The target is a SaV-like protein, or possibly one domain of it. Its binding site lies mainly along a helix near the C-terminus and the loop that follows.

Target sequence: MKAMDLDFDMALAAARLMESEGGSFAGHIARAFYVADSTNRERLLTAFDDLFCKFYRQYRIDQLTKGESK

The starting design is an 87-residue minibinder: NNLTGKERRTIRALLKGLAEIHDIFIALIDKLKAGKADKAEVRRIVREKSKRIRALAKGVANFPGDKEAHKQLRNARKQKRVIDRLL

A model of the two together, with the target as the first chain:
């Protein structure tokens, strides 16, 4: 999995968990992602690929335990 | 008490292995939920990756204080339970 392959909604889901469950560094990266334009979002996803992927994986785990409305 | 460089590299390798299994299991769950999975192929993959999870678990057990490694091990097991339920 590559963070650049996440669509905007998937990457945003990862960023929200980085802010709520990550340490202060992950939280700062998430807040930068919220305000970034498309060019800077790509820079963030590339530079912090492992971080975004880790939290996207956690998002998917959380969805498995909560049950989603369709 | 502090982790050596070798121990840190070992934990990184364990986390990488667990992430690889996670990505495979996400894809299997998506196919099963969509009704597009070959269940015999899914059973074969799950059997193979379960062996890998057991090997990774032995490695993770050497690091009882590494909360992230134990969390990712629990996540892999949770995903396996979901796949088994969907089969």
């Amino acid at each position: 999995m590559k963070a650049m392959d996440l669509d905007f909604d998937m990457a945003l889901a990862a960023a929200r968990l980085m802010e709520s469950e990550g340490g202060s560094f992950a939280g700062h990266i998430a807040r930068a992602f919220y305000v970034a334009d498309s060019t800077n979002r790509e820079r963030l996803l590339t530079a912090f690929d492992d971080l975004f992927c880790k939290f996207y994986r956690q998002y998917r785990i959380d969805q498995l335990t909560k049950g989603e409305s369709k | 008490n502090n982790l050596t460089g070798k121990e840190r590299r070992t934990i990184r390798a364990l986390l990488k292995g667990l992430a690889e299994i996670h990505d495979i299991f996400i894809a299997l769950i998506d196919k099963l939920k969509a009704g597009k999975a070959d269940k015999a192929e899914v059973r074969r993959i799950v059997r193979e990756k379960s062996k890998r999870i057991r090997a990774l678990a032995k490695g993770v057990a050497n690091f009882p204080g590494d909360k992230e490694a134990h969390k990712q091990l629990r996540n892999a097991r949770k995903q396996k339970r979901v796949i088994d339920r969907l089969l």

Binder helices 1 and 3 face the site, where the target presents hydrophobic I61 and L64 among charged R57 and R60 and polar Q58 and T65. All structures and effects on binding are computed, not measured. Each replacement is made on the current lead, the best design so far.

## Trial 1: D23A

D23A, in binder helix 1, is predicted to destabilize the complex severely. The aspartate forms a salt bridge with target R57, touches target M1 and hydrogen-bonds to its backbone. Alanine can make neither polar interaction, which may matter in the starting design, but the variant has no reliable pose to confirm this.

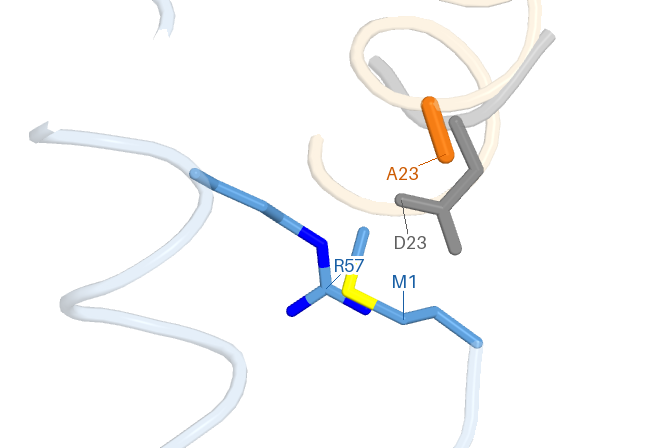
D23A is overlaid on the earlier design's pose, with the old side chain in gray, the new one in orange and target M1 and R57 in blue. Only one of the repeated predictions is pictured each time, with dashes for its possible hydrogen bonds; the description keeps to bonds found in a majority of the models.

## Trial 2: D23F

With D23F, predicted binding weakens sharply. Phenylalanine puts a bulky, uncharged ring where the aspartate meets target M1 and R57. The binder again cannot be placed with confidence, so the effects of added bulk and lost polar contacts cannot be separated. D23 stays.

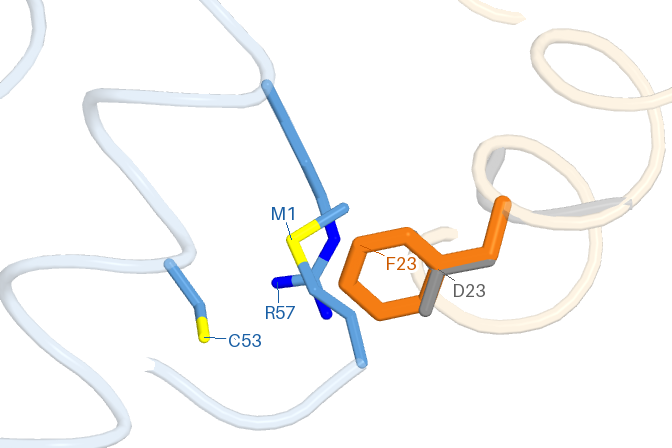
D23F is overlaid on the earlier pose, beside target M1, C53 and R57.

## Trial 3: D30Y

The modelled interface deteriorates greatly with D30Y, further along helix 1. D30 pairs with the positive charge of target R60, and neutral tyrosine cannot reproduce that salt bridge. Either the missing charge or the larger ring could be responsible, as the variant's pose is uncertain. The starting design remains the current lead.

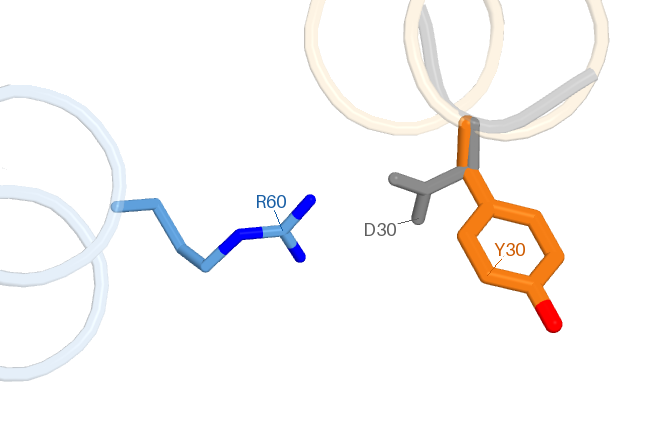
D30Y is superimposed on the earlier pose, with target R60.

## Trial 4: A76S

A76S, in helix 3, is predicted to stabilize the complex substantially. Neither alanine nor serine contacts the target consistently. Elsewhere, binder I26 gains packing against target I61 and L64, and binder E68 forms a salt bridge with target K54. Binder D23 loses its contacts with target M1, and binder K71 its hydrogen bond to target Q58. Serine may act indirectly by adjusting how the helices sit. The variant becomes the current lead.

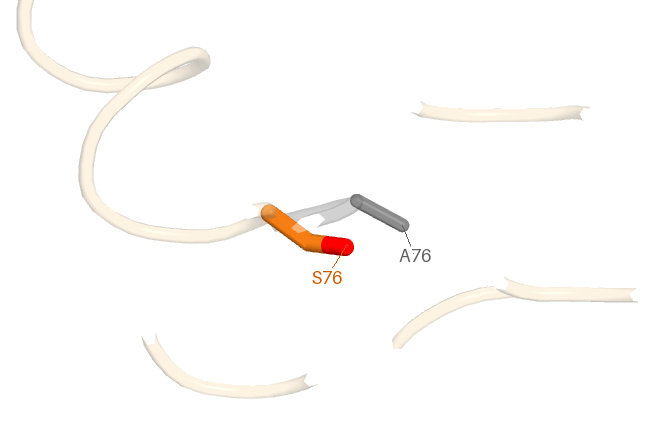
A76S is shown with no target residue near enough to draw.

## Trial 5: H22L

H22L, in helix 1, is predicted to weaken binding greatly and is not kept. Leucine lies against target R57 and I61 just as histidine does, so local contacts do not explain the result. Binder D23 regains contact with target M1, but binder I26, K71 and R81 lose contacts with target I61, E21 and S69, respectively. Histidine's shape or polarity may help position the wider interface.

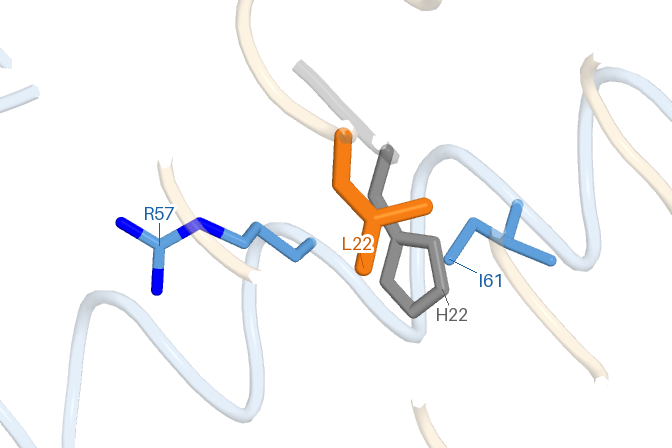
H22L is shown with target R57 and I61.

## Trial 6: Q79L

The modelled interface improves with Q79L, in helix 3. Glutamine rests against target I61, while leucine reaches both I61 and T65. Binder Q72 also gains a hydrogen bond to target Q58, although binder I26 loses touch with target I61. A nonpolar side chain probably suits this largely hydrophobic patch better than an amide. The current lead now carries A76S and Q79L.

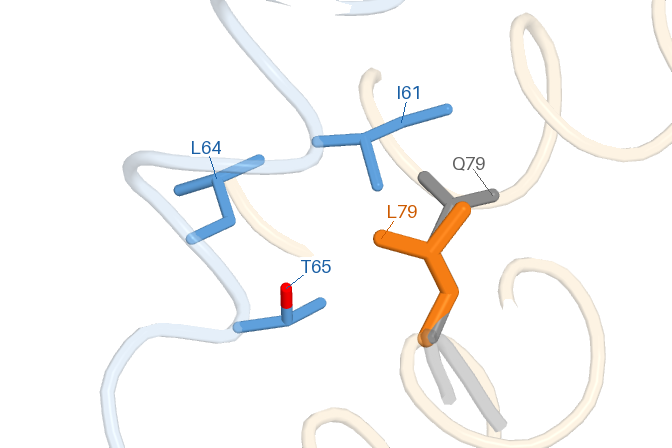
Q79L appears beside target I61, L64 and T65.

## Trial 7: E68D

E68D, in the binder's helix 3, leaves predicted binding about the same. Glutamate only grazes target K54, whereas the shorter aspartate forms a salt bridge with it. Binder Q72 loses its hydrogen bond to target Q58, which may offset the gain. The current lead keeps glutamate.

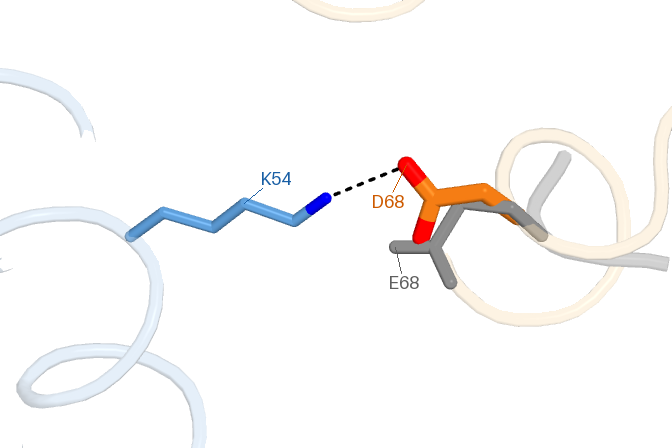
Binder replacement E68D is shown with target K54.

## Trial 8: A19S

The modelled interface holds steady with A19S, in helix 1. Both small side chains sit against target R57, and serine's hydroxyl adds no hydrogen bond to the target. The replacement is not carried forward.

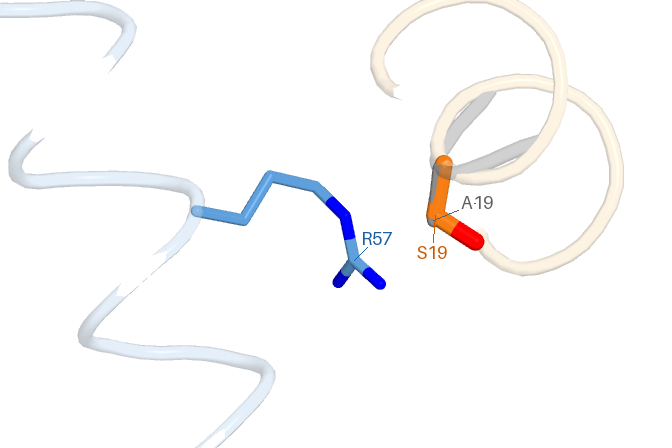
A19S appears next to target R57.

## Trial 9: R74K

R74K, in helix 3, is predicted neither to stabilize nor to destabilize the complex. Lysine makes fuller contact with target K70 than arginine's glancing touch, but either puts one positive charge near another, so there is probably little to gain. R74 stays.

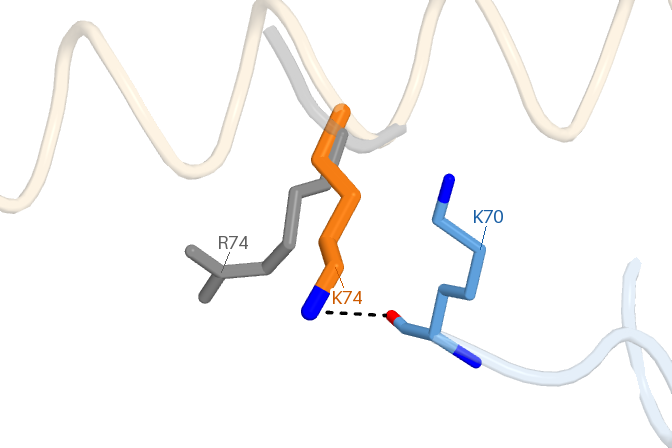
R74K is drawn with target K70.

## Trial 10: L79S

With L79S, in helix 3, the modelled interface deteriorates sharply. Leucine covers target I61 and T65, while the small, polar serine hardly reaches I61. Binder A19, I26 and Q72 lose contacts with target R57, L64 and Q58, respectively, as binder D23, K78 and V82 pick up target M1, I61 and L64. Together with Q79L, this suggests that hydrophobic bulk matters at position 79. Leucine is retained.

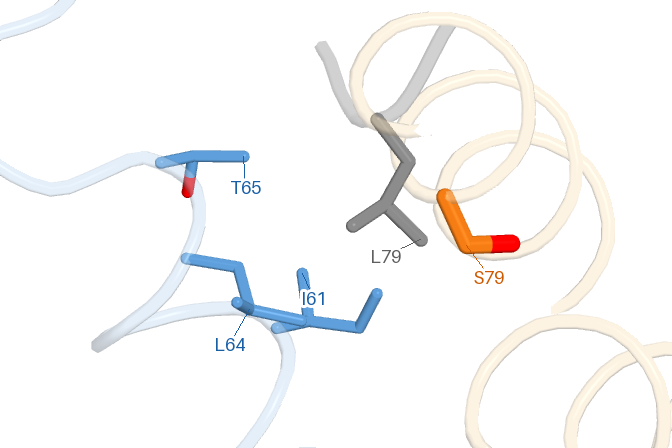
L79S is shown with target I61, L64 and T65.

## Trial 11: R85E

Predicted binding is essentially unchanged by R85E, near the end of helix 3. The reversal turns a salt bridge with target E68 into a close pair of negative charges. That would usually be unfavorable, but target E68 lies in a terminal loop, where mobility and water may soften both attraction and repulsion. The current lead keeps R85.

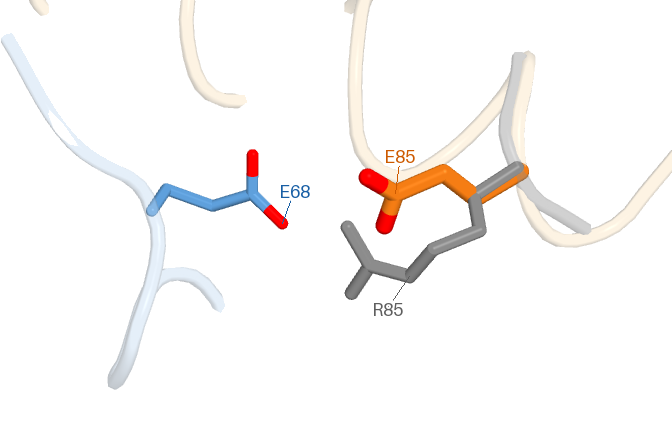
R85E appears beside target E68.

## Trial 12: V82Y

V82Y, in helix 3, is predicted to destabilize the complex. Valine fits against target T65 and E68, whereas tyrosine lies on target L64. Binder L79 loses contact with target T65, and binder K71 its salt bridge with target E21. The ring may be too large to sit here without shifting the binder, and valine stays.

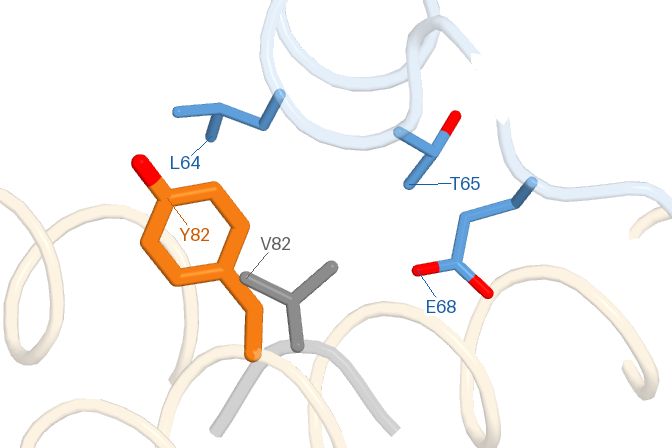
V82Y is drawn with target L64, T65 and E68.

## Trial 13: D23L

D23L, in helix 1, makes little difference to the modelled interface and is not adopted. Leucine gives up the salt bridge with target R57 but still packs against it, and binder H22 gains a hydrogen bond to the same arginine. The charge therefore seems dispensable in the current lead. Since D23A and D23F are variants of the starting design, the contrast could reflect either leucine's fit or the presence of A76S and Q79L.

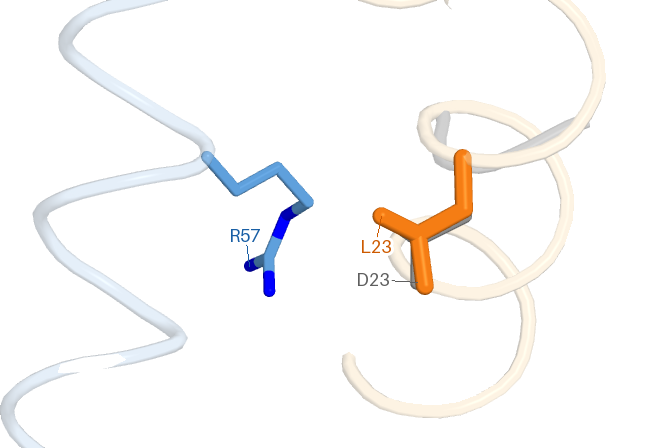
D23L is shown with target R57.

## Trial 14: V82P

With V82P, the predicted stability of the complex stays level. Proline keeps valine's contact with target E68 but not with T65. Binder R81 gains packing and a backbone hydrogen bond with target E68, perhaps offsetting the contacts that binder Q72, K78 and L79 lose. Proline often disrupts helices, but its compactness and its place near the chain's end may make it tolerable. It is not carried forward.

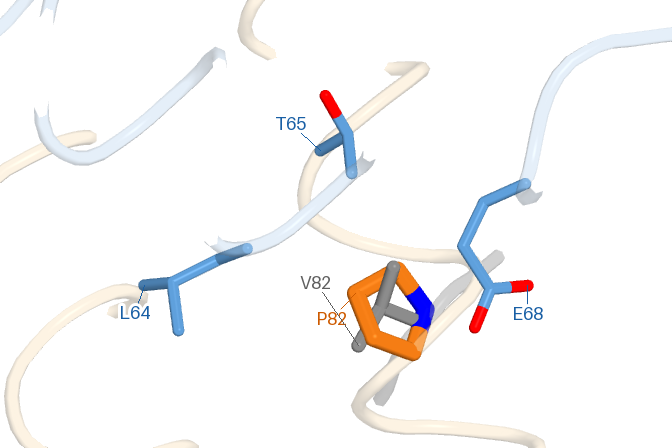
V82P appears with target L64, T65 and E68.

## Trial 15: R74Q

R74Q is predicted to leave binding much as it is. Neutral glutamine rests against target K70, which arginine only brushes. As lysine gives a similar result, charge at this helix 3 position seems to matter little. The current lead is unchanged.

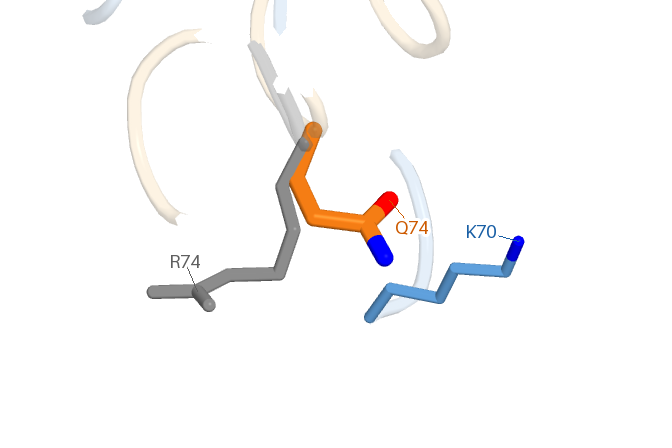
R74Q is drawn beside target K70.

## Trial 16: V82D

V82D is predicted to weaken binding drastically and is discarded. Where valine meets target T65 and E68, aspartate would bring a negative charge close to that glutamate and to hydrophobic target L64. Repulsion or the cost of burying a charge is a plausible cause, though no dependable pose emerges.

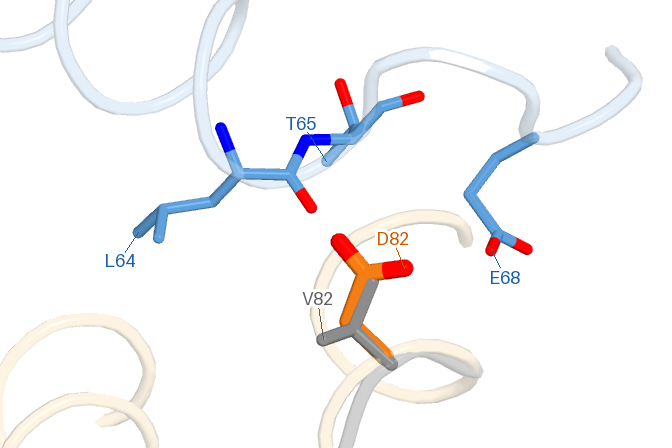
V82D is overlaid on the earlier pose, with target L64, T65 and E68.

## Trial 17: R81N

The modelled interface fares about the same with R81N, in helix 3. Arginine forms a salt bridge with target E68 and a hydrogen bond to the backbone of target S69, while the shorter asparagine scarcely reaches E68. These loop contacts appear to contribute little. The current lead keeps R81.

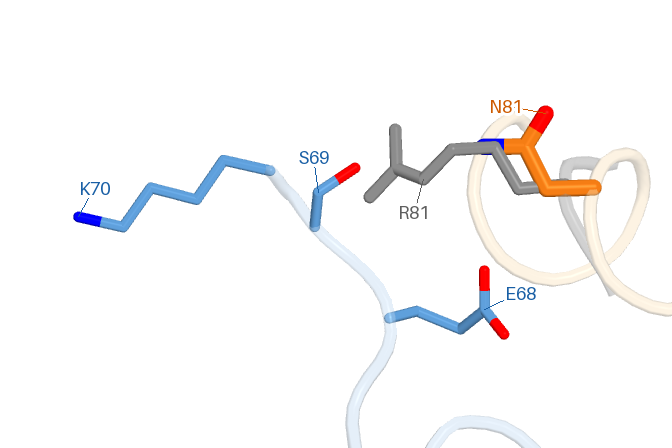
R81N is shown with target E68, S69 and K70.

## Trial 18: R81G

R81G has no appreciable effect on predicted binding. Glycine loses arginine's links to target E68 and S69 and makes no lasting contact of its own, supporting the inference that this side chain is dispensable. The replacement is not kept.

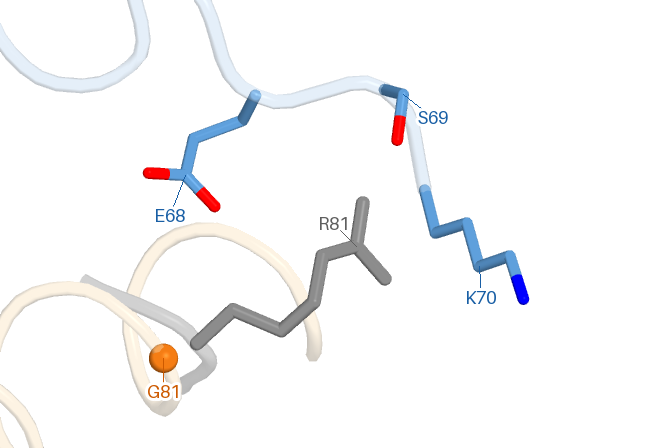
R81G appears with target E68, S69 and K70.

## The final design

The best design carries A76S and Q79L and is predicted to bind much more strongly than the starting design.

Final sequence: NNLTGKERRTIRALLKGLAEIHDIFIALIDKLKAGKADKAEVRRIVREKSKRIRALAKGVANFPGDKEAHKQLRNSRKLKRVIDRLL

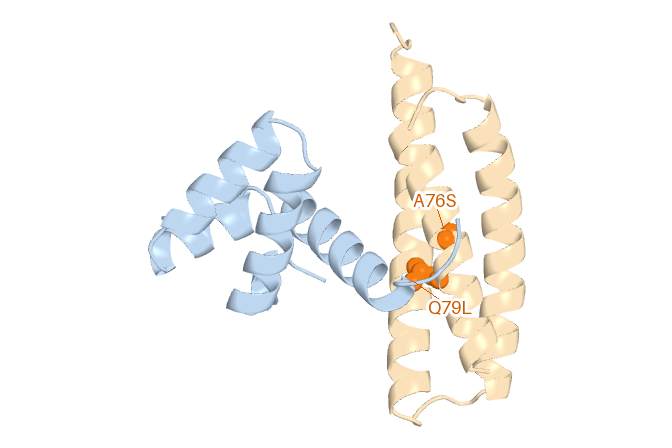
The final complex shows the target in pale blue and the binder in pale orange, with the A76S and Q79L side chains as orange spheres.

The predictions favor a binder that covers target I61, L64 and T65 with nonpolar side chains. Leucine at binder position 79 is the clearest case, outperforming glutamine and serine. Binder I26 and I29 cover target L64, though neither is tested. Position 82 suits a compact, uncharged residue. Histidine is favored over leucine at 22, and serine over alanine at 76, apparently for indirect reasons.

Around this patch, the predictions favor keeping binder D30 opposite target R60, while the untested binder Q72 and N75 hydrogen-bond to target Q58. Binder position 23, against target R57, accepts aspartate or leucine in the final design. The replacements tried at binder positions 19 and 68, and at 74, 81 and 85 facing the target's terminal loop, make little difference. The predictions disfavor polar residues at binder position 79, a large ring or negative charge at 82, tyrosine at 30 and, at least in the starting design, alanine or phenylalanine at 23.